Biochemist: Which surface of the target does the binder cover?

Structural biologist: It covers a short, alanine-rich helix and the loop after it, reaching a nearby strand on one side and the end of another helix on the other. The target is an oxidoreductase from Pseudomonadota, or one domain of it, probably involved in sulfite reduction.

Biochemist: The target sequence is: MKIIAASAAPASAETENTLQIANDADLAALAASGALQGVQRIELQFPKFTDGRAYSQALLLRRRYQFAGDIRATGDVLIDQLVHMHRSGFSSAVLAEGVDPTAAERQFARFQGFYQGDVLEPRPHFAREAA

The starting antibody Fv is: VH: EVQLVESGGGLVQPKGSLKLSCAASGFTFSSYLMNWVRQAPGKGLEWVARILIKLLNYVTYYADSVKDRFTISRDDSQSMLYLQMNNLKTEDTAMYYCVRQRFNYWGQGTSVTVSS VL: DIQMTQSPASLSASVGETVTITCRASGNVYNVVAWFQQKQGKSPQLLVYNTKNLADGVPSRFSGSGSGTQYSLKINSLQPEDFGSYYCQHNYGSSSTFGGGTKLEIK

In silico complex, binder last:
């Protein structure tokens, strides 16, 4: 999943066939209109980090409507949500203002490494001897 | 190149029937929802009907002005779009356009005149 | 069905001017709004879709904006080839509706 700093968001958004979908928009209505077809990026909104509607929208877009393009999280996007966003079908995320993109990338990579297991290092990081 | 070629227009009497066809080429027809749009002489554009793709169960939609009189259908194996028009009225007189999905490709139109 | 009320119905402007055409939807159309140009005797051509995305080959002097029920098409630095008729369209849900059109004429 691509992680984008808040400062980079305007450049990233300006040049693509992008559809912004509100939390209360009916995905079935958008599909019936053809609005989802030929779109390279769909932006889903997190008005608050506790709002779960965009996770369900991403899952529906991937599974029911077979959208293959970029699904991007926008709004109140914090580090702790990135793994859940990735598992829900998001392929990019624009971090909320003030979130450190370097810290976000390190933390996302660490969660992926710990929970997937390391074939070459069977002991988890916390089990490794510091000596 | 994308091409949409309408045919089947003509002169018909009120309460008559007519079937329009649109031959599509230059793209994978089965992957695109399709529309009919009409324009009465000297008037604006009016959306008529839409048919979705197989993934979306070929669901159809109609403008209120044509509901229950017109039937949109498609044959994906032949790359053909159809509009069956029954119980025609003088207000159905228009140029009828075959239109792909995002309205970025329009045919040249076929003319329908409903007159006694 | 959601209706699109387009204004003005006609507009006279000189080359080099900036013009704005507006559409009001009778309900929320969730930015699924397109704009078309039609030359006399020709099929319509898509200019803008999903409120602000330019169609391929459309000059950057065209721009769309809006949200909810209010939408606009702006043409900066009007060129001779921009004269013709313009239509807005919503395409949200089971139906689609075009605005009544704006005829843009050279002053």
């Amino acid at each position: 999943m691509k992680i984008i700093a808040a400062s980079a968001a305007p450049a990233s958004a300006e040049t693509e066939n992008t559809l912004q979908i509100a939390n209360d928009a009916d995905l079935a209505a958008l599909a019936a209109s053809g609005a989802l077809q030929g779109v390279q990026r769909i932006e889903l909104q997190f008005p608050k980090f506790t709002d779960g509607r965009a996770y369900s929208q991403a899952l529906l877009l991937r599974r029911r409507y077979q959208f293959a393009g970029d699904i991007r999280a926008t709004g109140d996007v914090l580090i702790d949500q990135l793994v859940h966003m990735h598992r829900s079908g998001f392929s990019s995320a624009v971090l909320a203002e003030g979130v450190d993109p370097t810290a976000a990338e390190r933390q996302f990579a660490r969660f992926q490494g710990f929970y997937q297991g390391d074939v070459l290092e069977p002991r988890p990081h916390f089990a490794r001897e510091a000596a | 190149e994308v091409q949409l070629v309408e045919s089947g227009g003509g002169l018909v009497q009120p309460k008559g029937s007519l079937k329009l066809s649109c031959a599509a080429s230059g793209f994978t027809f089965s992957s695109y929802l399709m529309n009919w749009v009409r324009q009465a002489p000297g008037k604006g554009l009016e959306w008529v009907a839409r048919i979705l793709i197989k993934l979306l169960n070929y669901v159809t939609y109609y403008a209120d002005s044509v509901k229950d009189r017109f039937t949109i259908s498609r044959d994906d194996s032949q790359s053909m779009l159809y509009l069956q028009m029954n119980n025609l009225k003088t207000e159905d007189t228009a140029m009828y356009y075959c239109v792909r999905q995002r309205f970025n490709y329009w045919g040249q139109g076929t003319s329908v005149t409903v007159s006694s | 069905d959601i209706q699109m009320t387009q204004s003005p119905a006609s507009l006279s402007a000189s080359v080099g001017e900036t013009v704005t055409i507006t559409c009001r939807a009778s309900g929320n159309v969730y930015n699924v709004v397109a704009w078309f140009q039609q030359k006399q005797g020709k099929s319509p051509q898509l200019l803008v879709y999903n409120t602000k995305n330019l169609a391929d080959g459309v000059p950057s002097r065209f721009s769309g904006s809006g949200s909810g029920t209010q939408y606009s098409l702006k043409i900066n630095s009007l060129q001779p080839e921009d004269f013709g008729s313009y239509y807005c369209q919503h395409n949200y849900g089971s139906s689609s509706t075009f605005g009544g059109g704006t005829k843009l004429e050279i002053k």

How should I read the positions and results?

Structural biologist: Numbering is sequential along each chain. Antibody residues are labelled heavy or light, and the rest belong to the target. All structures and effects here come from a model, so they are plausible but unverified predictions.

Biochemist: The first candidate changes heavy tyrosine 32 to tryptophan and heavy glutamine 101 to threonine. Would it bind better or worse than the start?

Structural biologist: Far better, by prediction, so it becomes the running best. In CDR-H1, heavy Tyr32 has no stable contact, whereas tryptophan lies against Gln37 and Gly38. In CDR-H3, heavy 101 shifts from Gln37 to Gly34. The backbones of heavy Ser31 and Leu33 also gain hydrogen bonds to Gln37. A broad ring may suit the exposed backbone around a glycine, but neither mutation can be credited separately.

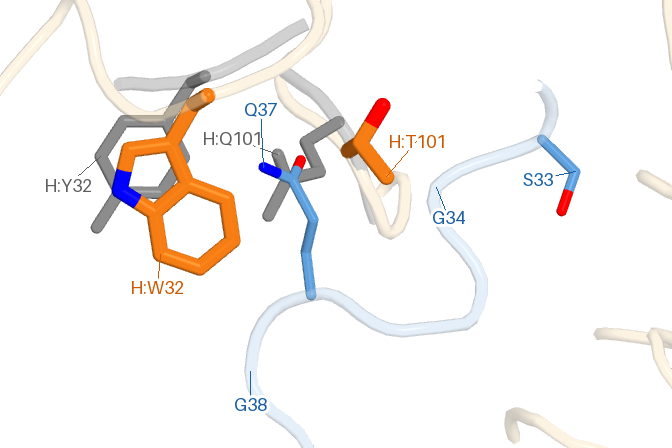
Heavy tyrosine 32 to tryptophan and glutamine 101 to threonine near Gly34, Gln37 and Gly38, with old side chains gray, new ones orange and target residues blue. In every panel, a dashed line is a polar contact in that particular model; the text follows the consensus of the predictions, so the two can differ.

Biochemist: Would light asparagine 50 to isoleucine be preferred over the running best?

Structural biologist: No, neither is predicted to bind better, so the running best stays. Both side chains at this CDR-L2 position rest against Leu19, while light Asn53 loses its hydrogen bond to the Thr18 backbone. Making the Leu19 contact more hydrophobic seems to bring no net benefit.

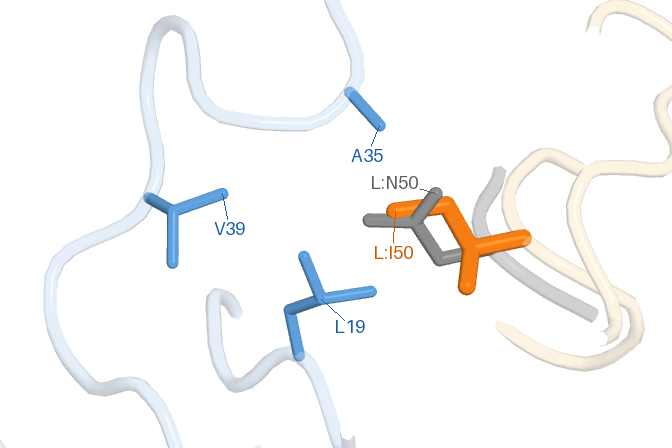
Light asparagine 50 to isoleucine, with Leu19, Ala35 and Val39.

Biochemist: What's the verdict on heavy arginine 102 to tryptophan?

Structural biologist: Unfavorable, with weaker predicted binding. This CDR-H3 arginine hydrogen-bonds to the backbone of Gln37 and Gly38. Tryptophan keeps the Gln37 bond and leans on Ala35, but loses Gly38. A rigid ring probably follows the loop's carbonyls less well than a flexible, charged side chain.

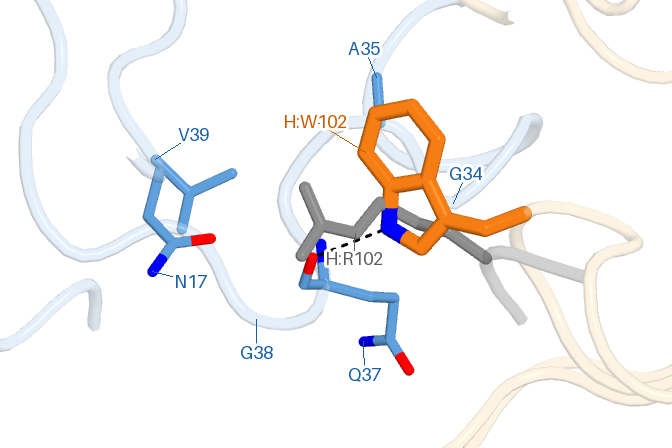
Heavy arginine 102 to tryptophan, with Ala35, Gln37 and Gly38.

Biochemist: How should heavy arginine 102 to isoleucine rank?

Structural biologist: Below the running best in predicted binding. Isoleucine's side chain cannot donate hydrogen bonds, and it only grazes Gly34 and Gln37.

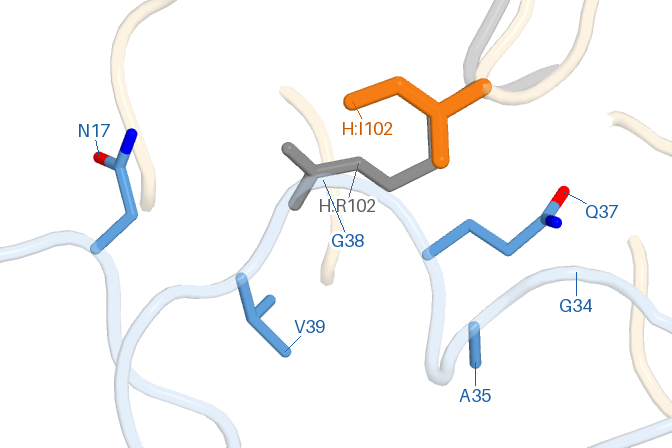
Heavy arginine 102 to isoleucine, with Gly34, Gln37 and Gly38.

Biochemist: Is light asparagine 50 to leucine likely to gain or lose affinity?

Structural biologist: Neither, as predicted affinity holds. Leucine meets Leu19 as asparagine and isoleucine do, which suggests a tolerant position. The running best keeps asparagine.

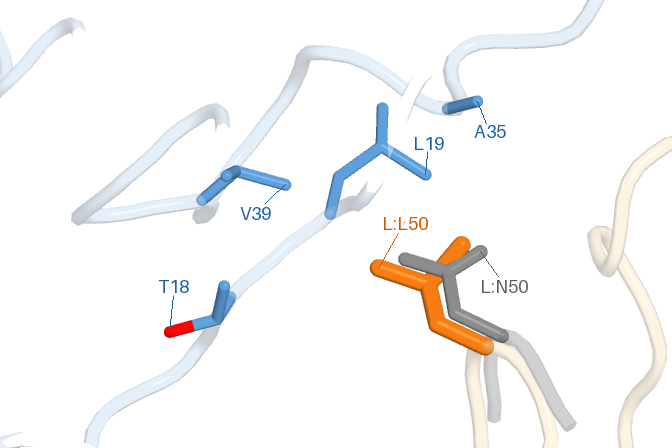
Light asparagine 50 to leucine, with Thr18 and Leu19.

Biochemist: Would heavy arginine 50 to glutamine, together with light asparagine 50 to leucine, bind better or worse?

Structural biologist: Worse, in the model. Heavy Arg50, in CDR-H2, hydrogen-bonds to the Ala32 backbone and rests against Ser33. Glutamine keeps the bond but loses Ser33, while light Leu50 still meets Leu19. The light mutation is neutral alone, so the heavy one is the likely cause. Arginine's reach and positive charge may suit the carbonyls at this end of the helix.

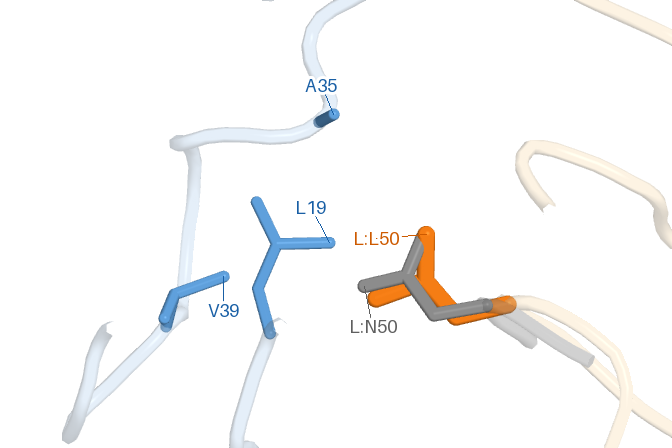
Light asparagine 50 to leucine, with Leu19, Ala35 and Val39.

Biochemist: Would heavy leucine 52 to phenylalanine with heavy threonine 101 to valine be preferred?

Structural biologist: No, the running best is predicted to bind far better. There, heavy Leu52 in CDR-H2 touches Ala32 and heavy Thr101 touches Gly34. The candidate has no reliable placement on the target, so I cannot tell whether the larger ring, the missing hydroxyl or both are responsible.

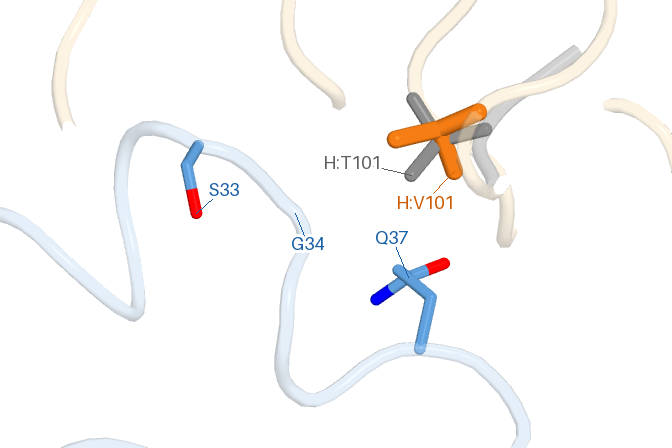
Heavy threonine 101 to valine, with Ser33, Gly34 and Gln37.

Biochemist: What's the verdict on light tyrosine 30 to lysine plus light glycine 93 to leucine?

Structural biologist: Indifferent, with no real predicted change, so neither is kept. In CDR-L1, tyrosine lies on Asp24 and Ala25, while lysine finds no lasting partner. In CDR-L3, glycine's backbone hydrogen bond to Ala29 gives way to a faint leucine contact with Ala29 and Ser33. Light Tyr92 loses contacts too, and heavy Leu33 gains Ala32. The contacts don't explain why the losses cost so little.

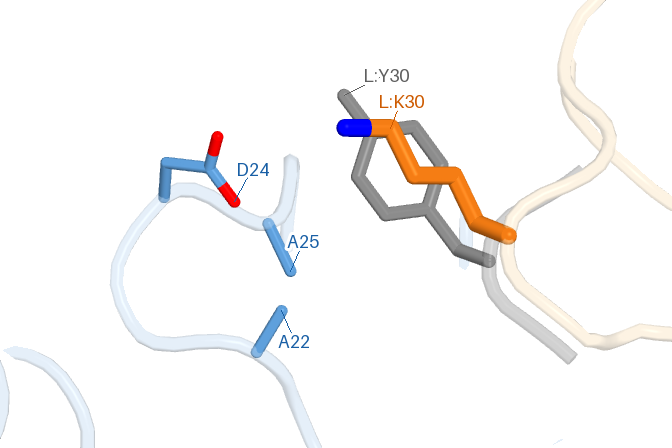
Light tyrosine 30 to lysine, with Ala22, Asp24 and Ala25.

Biochemist: How should heavy leucine 33 to phenylalanine rank?

Structural biologist: Above the running best in predicted binding, and it takes over. Leucine touches Gln37 and bonds to it through its backbone. Phenylalanine keeps that and also covers Ala32 and Gly34, although heavy Leu52 loosens from Ala32. Those small target residues probably leave room for a flat ring where the helix turns into the loop.

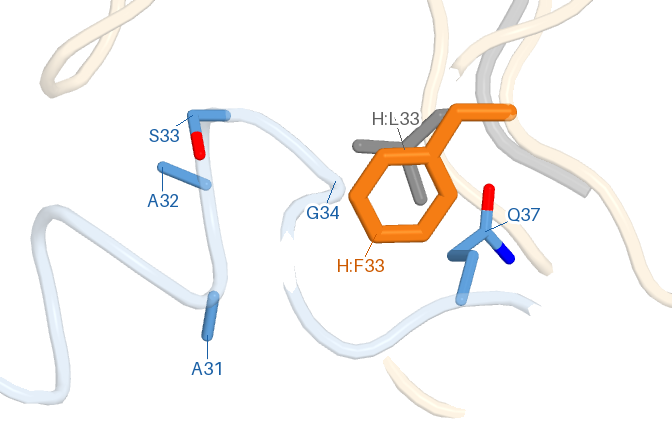
Heavy leucine 33 to phenylalanine, with Ala32, Gly34 and Gln37.

Biochemist: Is heavy arginine 50 to phenylalanine likely to gain or lose affinity?

Structural biologist: It is predicted to lose a great deal. The model cannot settle on a bound arrangement, so there are no new contacts to read. Chemically, phenylalanine cannot replace arginine's hydrogen bond to Ala32.

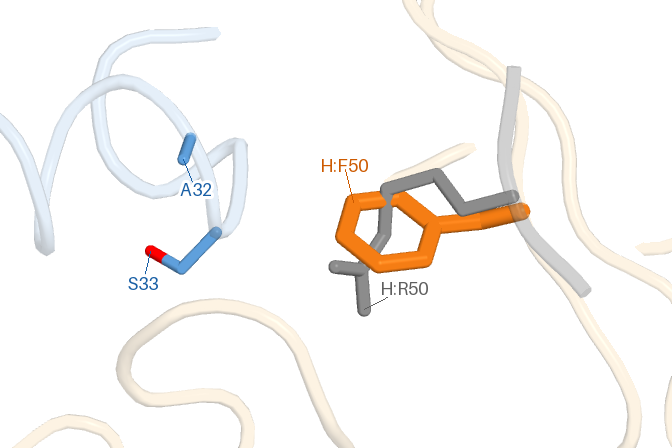
Heavy arginine 50 to phenylalanine, with Ala32 and Ser33.

Biochemist: Would heavy phenylalanine 33 to proline with heavy leucine 52 to isoleucine bind better or worse?

Structural biologist: Far worse, by prediction. Proline still touches Gln37 but gives up Ala32 and Gly34, and without an amide hydrogen it cannot donate a backbone bond to Gln37. Isoleucine meets Ala32 more closely than leucine does. I suspect the proline, though neither mutation is tested alone.

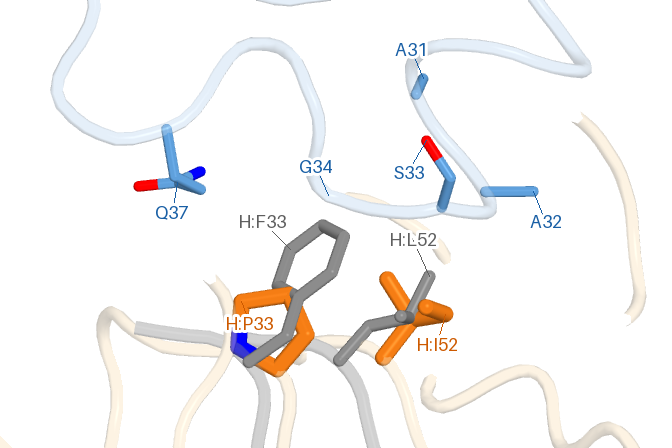
Heavy phenylalanine 33 to proline and leucine 52 to isoleucine, with Ala32, Gly34 and Gln37.

Biochemist: With heavy Phe33 in place, would heavy arginine 102 to isoleucine be preferred?

Structural biologist: No, the running best is expected to bind better. Here arginine bonds to the backbones of Glu16 and Gln37. Isoleucine loses those bonds and again just brushes Gly34 and Gln37.

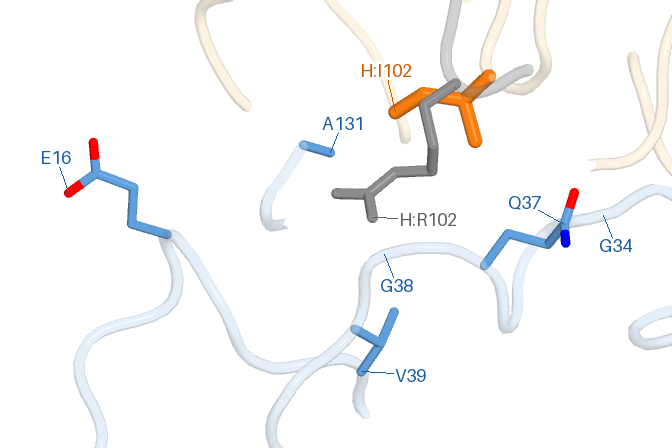
Heavy arginine 102 to isoleucine, with Glu16, Gly34 and Gln37.

Biochemist: What's the verdict on heavy arginine 102 to asparagine?

Structural biologist: Unfavorable, with weaker modelled binding. Asparagine keeps the Gln37 backbone bond but loses Glu16. As with tryptophan, holding Gln37 is not enough, so arginine's length and charge seem to matter.

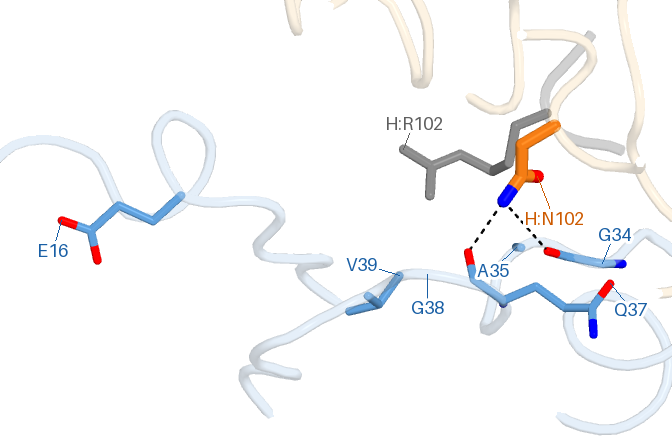
Heavy arginine 102 to asparagine, with Glu16, Gln37 and Gly38.

Biochemist: How should heavy arginine 50 to tyrosine rank?

Structural biologist: Far below the running best in predicted binding. Tyrosine bonds to the Ala32 backbone and presses against that residue, but loses Ser33. Glutamine also keeps the bond and falls short, so arginine's charge or shape probably counts. The contacts alone don't explain so large a drop.

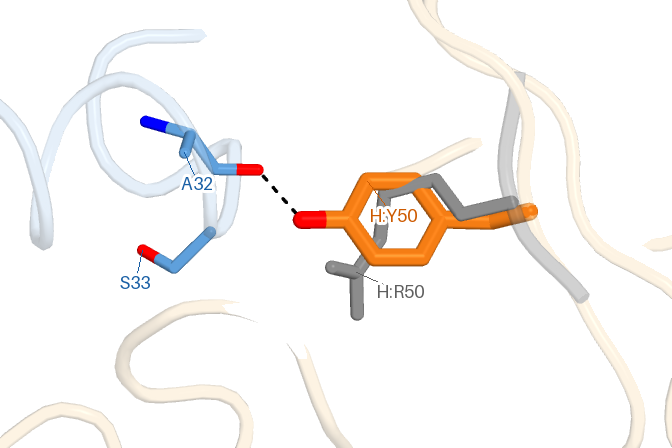
Heavy arginine 50 to tyrosine, with Ala32 and Ser33.

Biochemist: Is light asparagine 91 to glutamine likely to gain or lose affinity?

Structural biologist: It is predicted to gain, and becomes the running best. This CDR-L3 residue keeps its backbone hydrogen bond to Ser33 but loses the one from its side chain. Meanwhile, heavy Arg102 settles against Ala35 and Gln37 and bonds to the Ala35 backbone. The benefit may therefore be indirect, through a better seating of CDR-H3.

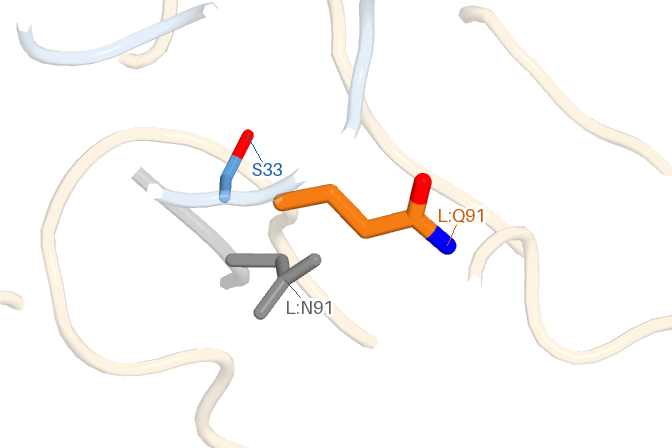
Light asparagine 91 to glutamine, with Ser33.

Biochemist: Would heavy arginine 102 to phenylalanine with light tyrosine 92 to lysine bind better or worse?

Structural biologist: Far worse, in the model, with no trustworthy bound structure. The mutations remove the arginine that holds Ala35 and a CDR-L3 tyrosine that covers Ala29 and Leu30 and bonds to the Asp26 backbone. Other replacements of heavy Arg102 also fare worse, but the blame here cannot be divided.

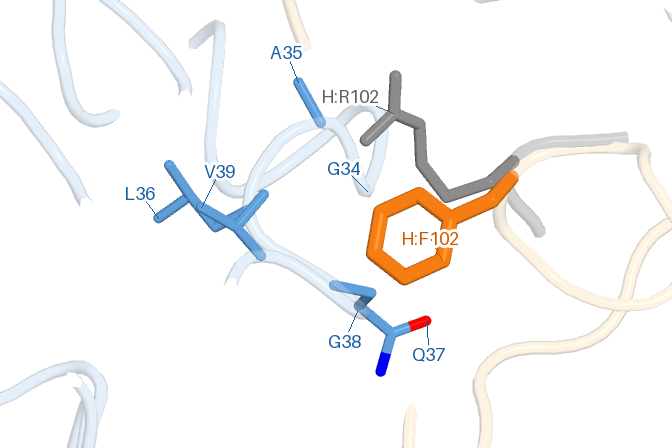
Heavy arginine 102 to phenylalanine, laid onto the earlier design's pose, with Ala35, Gln37 and Gly38.

Biochemist: Would light tyrosine 30 to arginine be preferred?

Structural biologist: No, the running best is predicted to bind better. Tyrosine lies across Ala22, Asp24 and Ala25. Arginine keeps Ala25 and forms a salt bridge with Asp24, but loses Ala22, and heavy Arg102 loses its Ala35 bond. An exposed salt bridge may not repay those losses. Still, the earlier candidate with lysine here holds level, so the ring may not be essential.

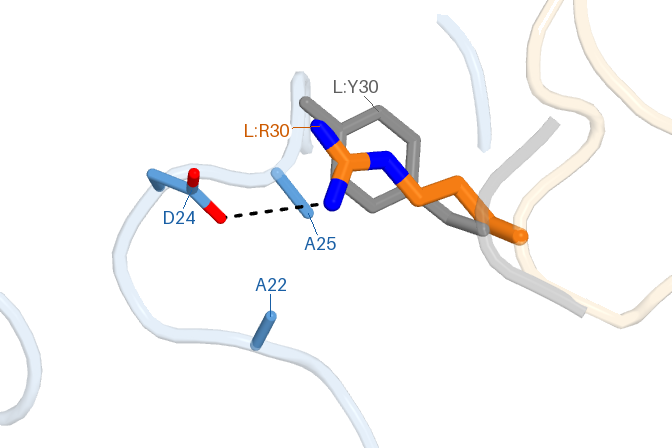
Light tyrosine 30 to arginine, with Ala22, Asp24 and Ala25.

Biochemist: Which design is best overall?

Structural biologist: The one combining heavy Trp32, Phe33 and Thr101 with light Gln91. It has a confidently modelled interface and is predicted to bind far better than the start.

Its sequence is: VH: EVQLVESGGGLVQPKGSLKLSCAASGFTFSSWFMNWVRQAPGKGLEWVARILIKLLNYVTYYADSVKDRFTISRDDSQSMLYLQMNNLKTEDTAMYYCVRTRFNYWGQGTSVTVSS VL: DIQMTQSPASLSASVGETVTITCRASGNVYNVVAWFQQKQGKSPQLLVYNTKNLADGVPSRFSGSGSGTQYSLKINSLQPEDFGSYYCQHQYGSSSTFGGGTKLEIK

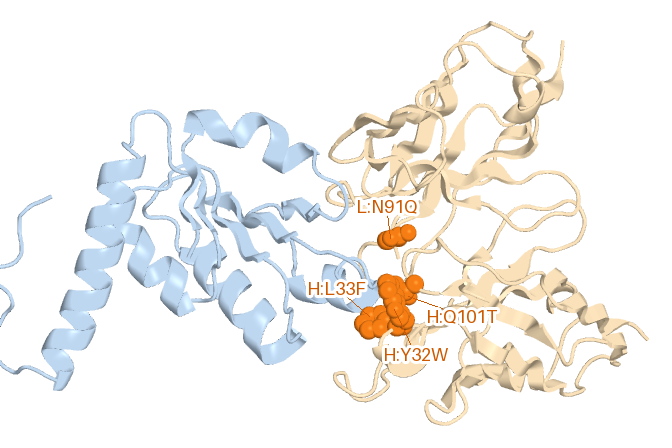
The whole final complex, with the target pale blue, the binder pale orange and side chains that differ from the start as orange spheres.

Biochemist: So what does this target want from a binder?

Structural biologist: The predictions favor covering the small residues from Ala29 to Gly38 and hydrogen-bonding to their exposed backbone. Aromatic rings at heavy 32 and 33, alongside threonine at heavy 101, cover Gly34, Gln37 and Gly38, while the CDR-H1 backbone holds Gln37. Arginine is favored at heavy 50 for the helix end and at heavy 102 for the loop. Light Gln91 and Tyr92 sit along the helix, and light 50 accepts asparagine, isoleucine or leucine.

The predictions argue against replacing either arginine, even with a residue that keeps a hydrogen bond, and against arginine at light 30. Proline at heavy 33 and phenylalanine at heavy 52 are also suspect, though each appears only alongside another mutation.